A nanobody against 6-carboxy-5,6,7,8-tetrahydropterin synthase

The surface that the nanobody covered on 6-carboxy-5,6,7,8-tetrahydropterin synthase was made of short strands, loops and the edges of helices. It mixed exposed hydrophobic side chains with histidines, acidic groups and accessible backbone. All structures and changes in binding described here were computed, and none was checked by experiment.

Target sequence: MICLKEFDFDAAHFLPNYNGKCEHLHGHTYKLVVKVEGTPDHEGMVLDFVRFKNLVKELVVSKLDHAFINDILPQPSAENIAVWVWQQLETPLHGPNYHLFEVEVWETKTSGIIYRGETC

Starting nanobody, numbered sequentially along the chain rather than by an antibody scheme: QVQLQESGGGLVQAGGSLRLSCAGSGRTDGIFLWAWFRQAPGKEREFVSSISWSGSRTVYRDSVKGRFTIARDNAANAVYLQMNSLKPEDTAVYYCAALVSHEEDAYWGQGTQVTVSS

Folding the sequences together gives this model.
């Protein structure tokens, strides 16, 4: 059983090594989707949605929203943002009956990255 | 759309100070981040500093940390860059930029020249 929460944040970046030009400062309203997989506990829940929301807001959204992402990640691609988000959430979203299943980072309504914790 | 106008540039001796201003006008209600960039002759435009619209987050290029301070005035729809301990290497055209929610491209001012003589 999968429970999920969606979040929005505004952030900016530039890609200094993309085609050798650095004058393209970009902003996105990102959509973040976080999915936790597990089984219902003794209260019939995989994970309490208020606790889930507060963890993601505190550990991820509060750090990315209204941020210049190049300060956090030297290569601020959606792929690298998704990996960074996973790294922040994997331990806090791990419990006896659940674990982090998936992170999605969408730069636009049609362009997104889905990451499930793969190691290279 | 957002219009940005920089001011406060000029000629200053090394070790001196300048305060840059950038005034925003037009549809400013969606701005989430202000930034300063600079471009020296023959070089790429480079990031200098940014501040979130709320003022709660500031970022500085390493080479200006401790010398430059970014600030925002909500009532004026303006962003400022206080530049202290200026060096000849700080000589550039300084550009203000604003990022707006749901828009990918930044808005840019026309720039203000800063020249630091030795």

At the outset, the binder's CDR3 lay along target A12, L25 and G27 to T29, while framework residues F37 and F47 covered target F14, L25 and F68 between them. CDR1 reached from target D10 to H66 and A67, and CDR2 lay against S62, K63, H66 and D71. Each step altered the incumbent, the best design up to that point, and was compared with it.

The first step, L99Y/H102Q/D105I, probably left the binder holding the target less tightly. In CDR3, L99 had rested on target A12 and L25, H102 had hydrogen-bonded to T29, and D105 had only grazed L25 and H26. The variant could not be placed reliably, so its contacts were unknown. Tyrosine may have been too large for the leucine site, but the changes could not be separated.

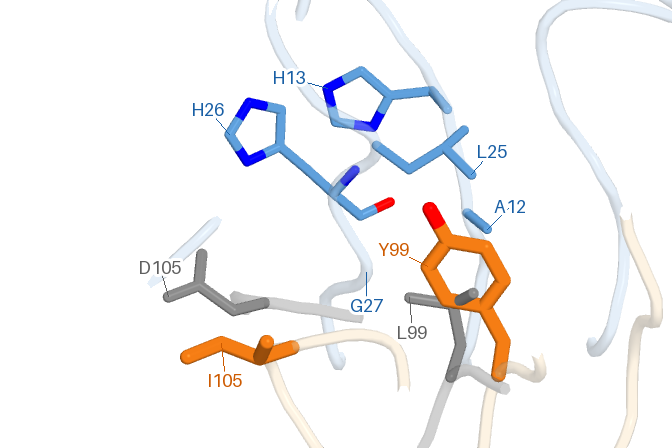
L99Y and D105I near target A12, L25 and H26, with old side chains gray, new ones orange and target residues blue. Only one of the repeated predictions is pictured each time, with dashes for its possible hydrogen bonds; the discussion ignores those that don't recur across predictions.

By the model's reckoning, S56G/L99I/E104R was about as good a binder as the incumbent. Binder position 56, in CDR2, made no lasting contact in either form, and I99 kept leucine's partners. R104 leaned on target H26 instead of H28 but retained the backbone hydrogen bond to G27, which needs no particular side chain. Elsewhere, binder H102 lost its backbone bond to T29, and R57 its packing against K63. The starting design stayed.

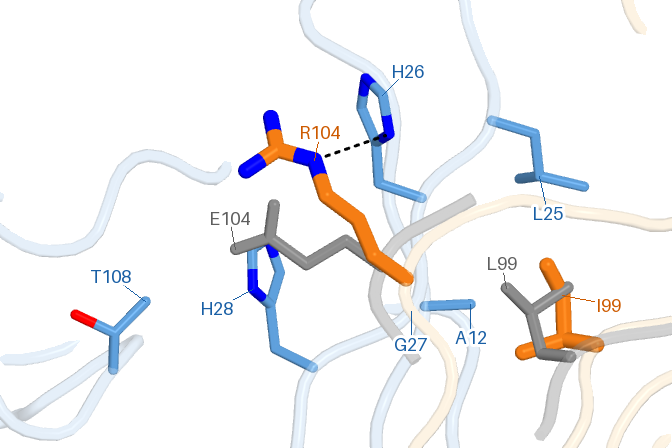
E104R and L99I beside target A12, L25 and H26 to H28.

What S101P did to predicted binding was reduce it. The CDR3 serine had hydrogen-bonded to target D10, and no dependable structure emerged for the variant. Proline has neither a hydroxyl nor an amide hydrogen to offer a carboxylate, and it constrains the backbone, so lost bonding and a distorted loop were both plausible causes.

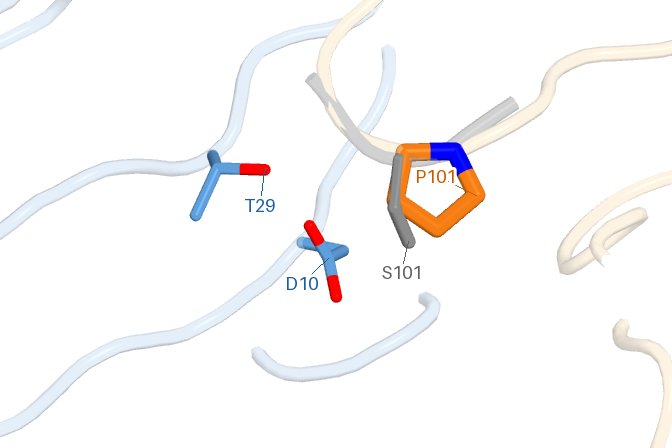
S101P with target D10 and T29.

L99F/E104T/A106L weakened computed binding and left the binder's position uncertain. Binder L99 and A106 had both touched target L25, while E104 had paired with the backbone of G27. Enlarging both neighbors of L25 may have crowded it, although the threonine could also have contributed.

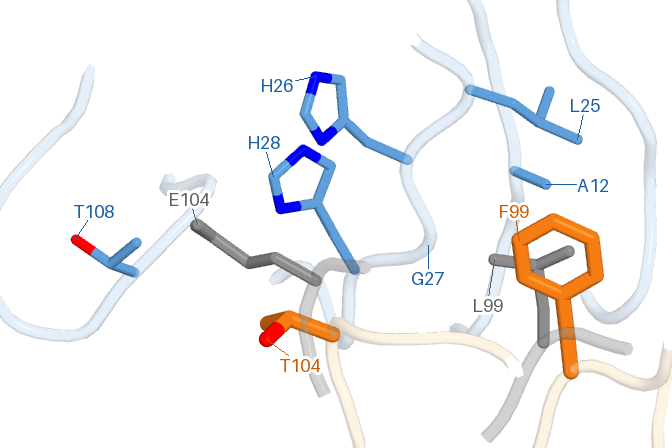
L99F and E104T near target A12, L25, G27 and H28.

Variant H102Y behaved in the model as a compromised binder. The histidine had lain against target T29 and hydrogen-bonded to it, and the variant found no convincing fit. With no other change present, the result suggested that the longer tyrosine ring was poorly accommodated at this point in CDR3.

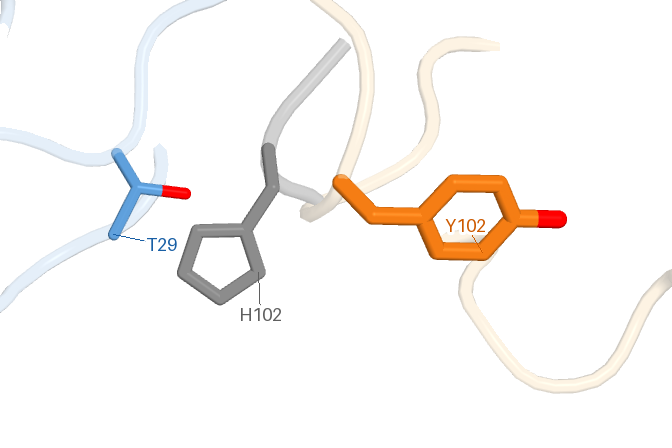
H102Y beside target T29, with the variant laid onto the earlier design's pose.

F32L probably loosened the binder's hold. The CDR1 phenylalanine had spanned target D10, A11, A12 and H66, and with leucine the complex could not be modelled with assurance. Leucine is also hydrophobic, so the site appeared to need the breadth or flatness of the ring.

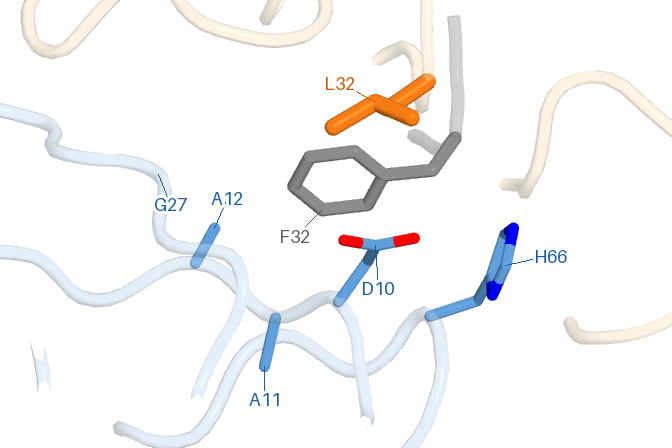
F32L among target D10, A11, A12 and H66.

The model rated S52T/H102G/A106P a weaker binder than the incumbent. Binder S52, in CDR2, had touched target H66, H102 had bonded to T29, and A106 had met L25. No trustworthy arrangement was obtained. Glycine and proline could together have reshaped CDR3, but no single change could be blamed.

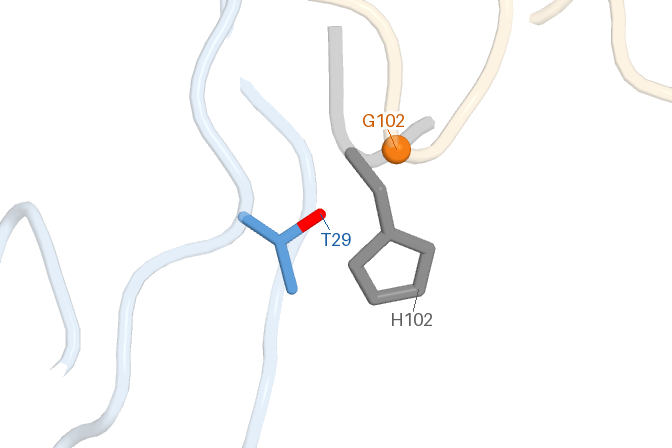
H102G next to target T29.

The predicted effect of L33V/S52T/R57K was to reduce binding, again without a well-defined complex. Binder L33, in CDR1, had contacted target A67, S52 had contacted H66, and R57, in CDR2, had hydrogen-bonded to the backbone of S62 and K63. Valine shortens the hydrophobic reach, and lysine keeps the charge without arginine's broad array of donors. Either could have mattered.

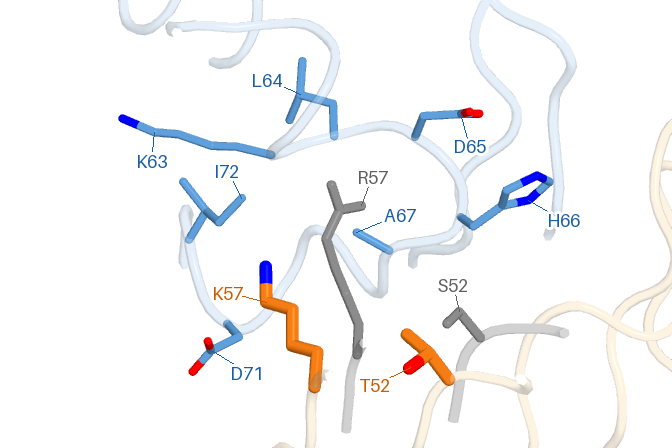
R57K and S52T near target K63, H66, A67 and D71.

S50N/V59I/D105N was predicted to weaken binding. In CDR2, V59 had rested against target D71 and S50 had brushed F68, while D105 in CDR3 was only marginally involved. The variant's placement was unresolved, and the old contacts did not explain why such modest changes fared poorly.

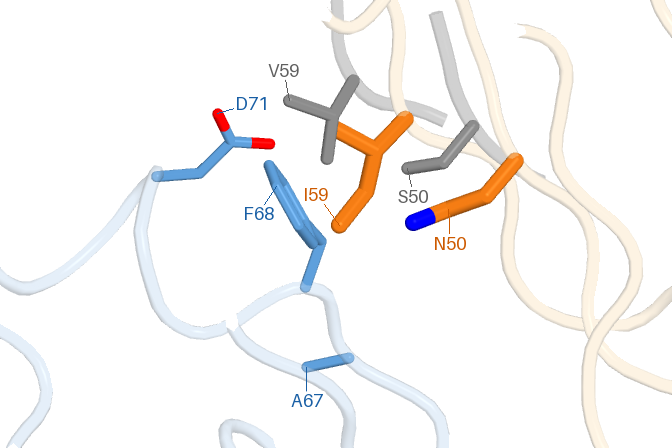
V59I and S50N by target A67, F68 and D71.

Variant S50R/L99I/A106L behaved computationally as a poorer binder, with no settled orientation. It put a long, charged side chain where serine had skirted target F68 and altered both CDR3 residues resting on L25. Since L99I had been tolerated in the second step, the arginine or the enlarged position 106 was the likelier cause. The starting design remained the incumbent.

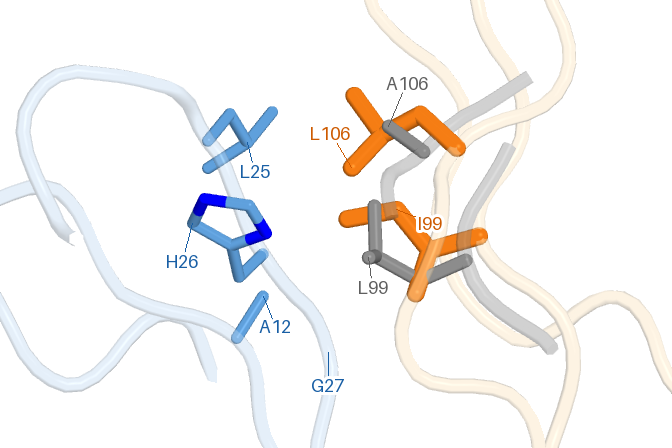
L99I and A106L around target A12, L25 and H26.

S52T/W53L/G55L probably made the binder hold the target more tightly, and it became the incumbent. Where S52 had pressed against target H66, T52 lightly touched H66, A67 and F68. Positions 53 and 55 made no persistent contact before or after. Elsewhere, binder L33 reached target L25, F37 reached E23 and E44 reached C22, while F32 let go of D10 and R57 of K63. These scattered differences suggested that the altered CDR2 seated the binder a little differently, though no one change could be credited.

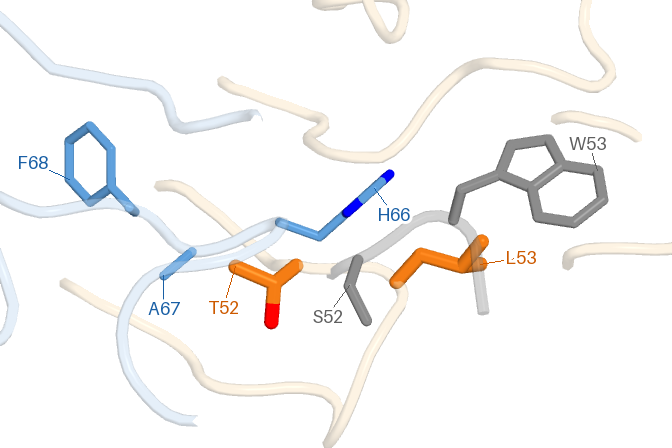
S52T and W53L near target H66, A67 and F68.

By the model's reckoning, L33W/S50T/A97K was a far weaker binder than the new incumbent. L33 had bridged target L25 and F68, whereas W33 met A12, H66, A67 and F68. T50 moved from F68 to L25, and K97, replacing a CDR3 alanine that had hardly reached L25, bonded to its backbone. The whole binder shifted, gaining hydrogen bonds to D10 and T29 but pulling F32 off A12 and F37 off E23 and L25. The added bulk seemed to disrupt packing that the new bonds could not replace.

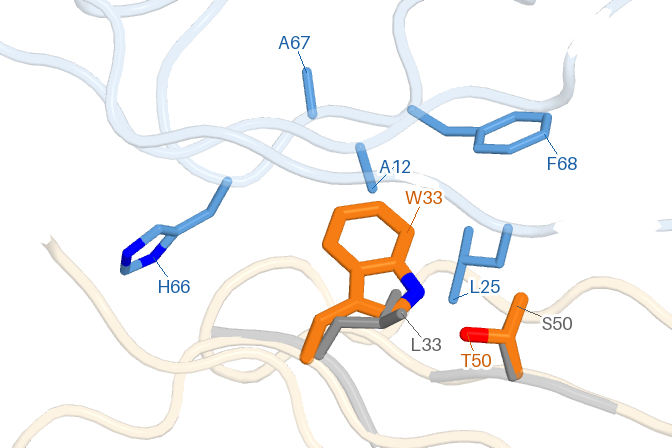
L33W and S50T with target A12, L25, H66 and F68, the old binder laid onto the new pose.

What L99I alone did to predicted binding was improve it, and the change was carried forward. Isoleucine touched the same target residues as leucine, now A12, L25, H26 and G27. Binder F32 regained D10, and E104 formed a hydrogen bond to H28. Branching nearer the backbone may have steadied CDR3 without adding volume. The same change had brought no net gain in its earlier combinations, so its value apparently depended on context.

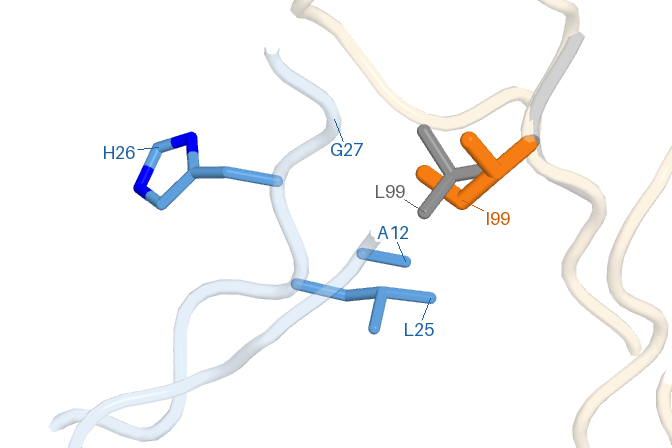
L99I against target A12, L25, H26 and G27.

L33T/S50N/S101D sharply weakened modelled binding. T33 only skimmed target A12 and F68, giving up leucine's bridge between L25 and F68, while N50 kept serine's contact with F68. D101 preserved the bond that S101 was by then making to H66 and also lay against that residue. Binder W108 gained contact with L25, but E104 lost its bond to H28. Likely costs were the thinner hydrophobic cover and a negative charge near target D10.

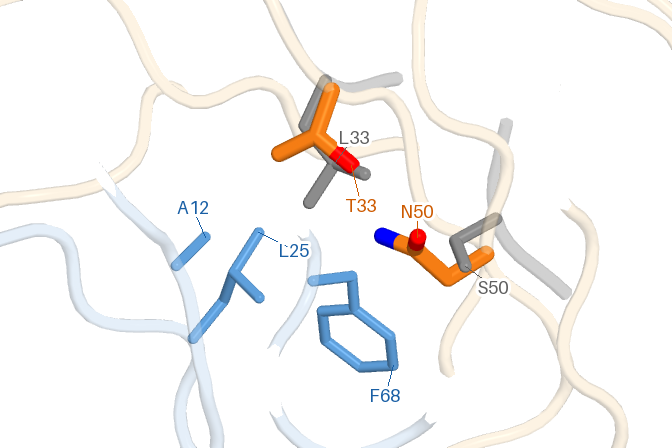
L33T and N50 of the S50N change near target A12, L25 and F68.

Variant A35K/R57Y/S101M behaved in the calculation as a severely compromised binder whose position could not be established. The incumbent's R57 had formed a salt bridge with target D71, and S101 had bonded to H66. Tyrosine lacks the charge and methionine the hydroxyl. Replacing A35 in CDR1 with lysine also brought a charge toward hydrophobic L25, so each change offered a possible explanation.

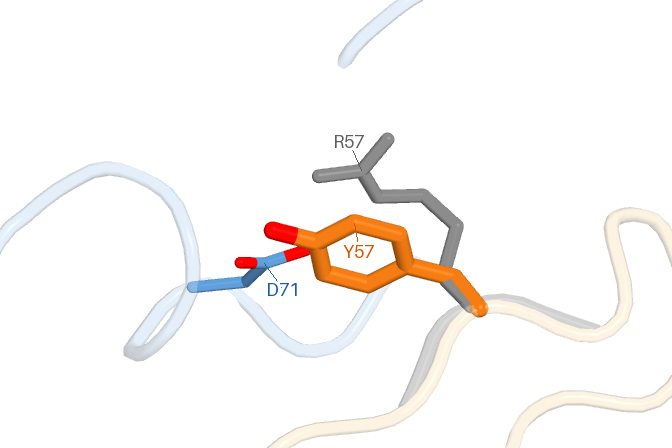
R57Y beside target D71, with the variant laid onto the earlier design's pose.

R57K/A97G/A106G probably left binding much weaker. K57 retained the salt bridge to target D71, but neither glycine kept its alanine's contact with L25, which had been faint at position 97 and firmer at 106. Binder S50 also lost F68, and E104 its bond to H28. With the charge pair intact, lost packing and a looser CDR3 were reasonable suspects, although lysine was not cleared.

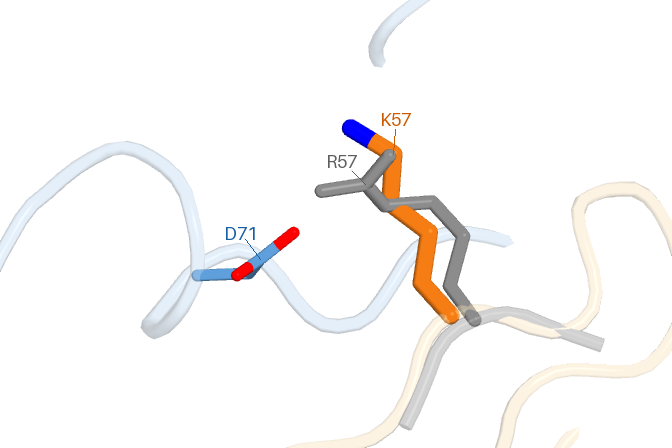
R57K opposite target D71.

The model judged S54R/S56N/H102G a stronger binder than the incumbent, which it replaced. In CDR2, R54 hydrogen-bonded to the backbone of target D65, where serine had made no stable contact, and position 56 stayed uninvolved. G102 gave up the bond to T29 and merely brushed D10 and T29. Binder L55 gained contact with A67, R57 settled against D71 and S101 bonded to D10, while F47 lost a backbone bond to E23 and E104 its bond to H28. The new CDR2 contacts may have outweighed the losses. Histidine at 102 was evidently dispensable here, consistent with tyrosine having suffered from its bulk.

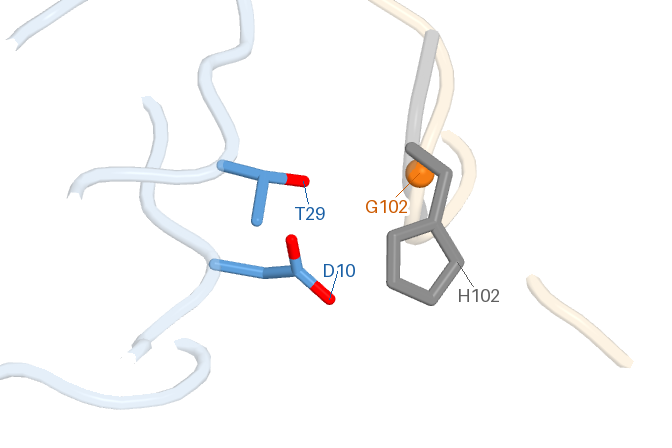
H102G near target D10 and T29.

The computed effect of V59R was to reduce binding, and it was not kept. Valine had lain against target F68 and D71. Arginine preserved those contacts and added packing and a backbone hydrogen bond at N70, but binder R57 lost its salt bridge to D71. The neighboring positive charge may have displaced a more valuable interaction than any it supplied.

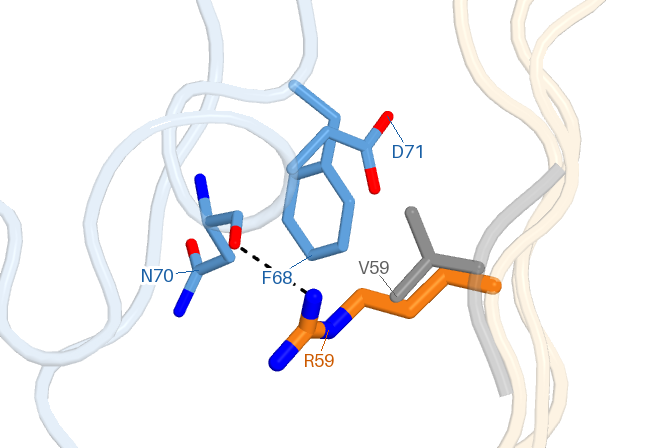
V59R with target F68, N70 and D71.

The best design therefore carried S52T/W53L/S54R/G55L/S56N/L99I/H102G. It was predicted to bind far better than the starting nanobody, and its interface was modelled with confidence.

Final sequence: QVQLQESGGGLVQAGGSLRLSCAGSGRTDGIFLWAWFRQAPGKEREFVSSITLRLNRTVYRDSVKGRFTIARDNAANAVYLQMNSLKPEDTAVYYCAAIVSGEEDAYWGQGTQVTVSS

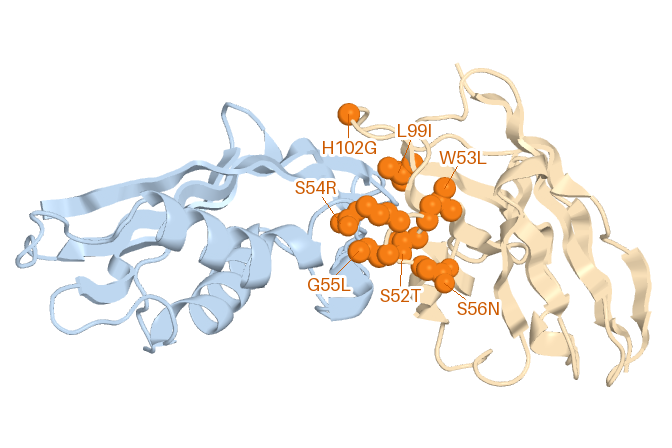
The whole final complex, with the target pale blue, the binder pale orange and side chains that differ from the start as orange spheres.

On this target, the predictions favored close hydrophobic cover of A12, F14, L25 and F68. The binder supplied it with an aromatic ring at 32, leucine at 33, framework phenylalanines at 37 and 47, isoleucine at 99 and alanine at 106. Compact S50, T52 and V59 surrounded target F68, and L55 lay against A67. The favored polar contacts were binder R57 with target D71, R54 with the backbone of D65, S101 with D10, and the backbone of 104 with that of G27.

The single changes argued against leucine at 32, proline at 101, tyrosine at 102 and a second arginine beside R57. Less directly, the combined changes disfavored bulk or charge around target L25, and also stripping away the side chains that covered it. Added hydrogen bonds were not enough for better predicted binding when they came at the expense of that packing or the salt bridge to D71.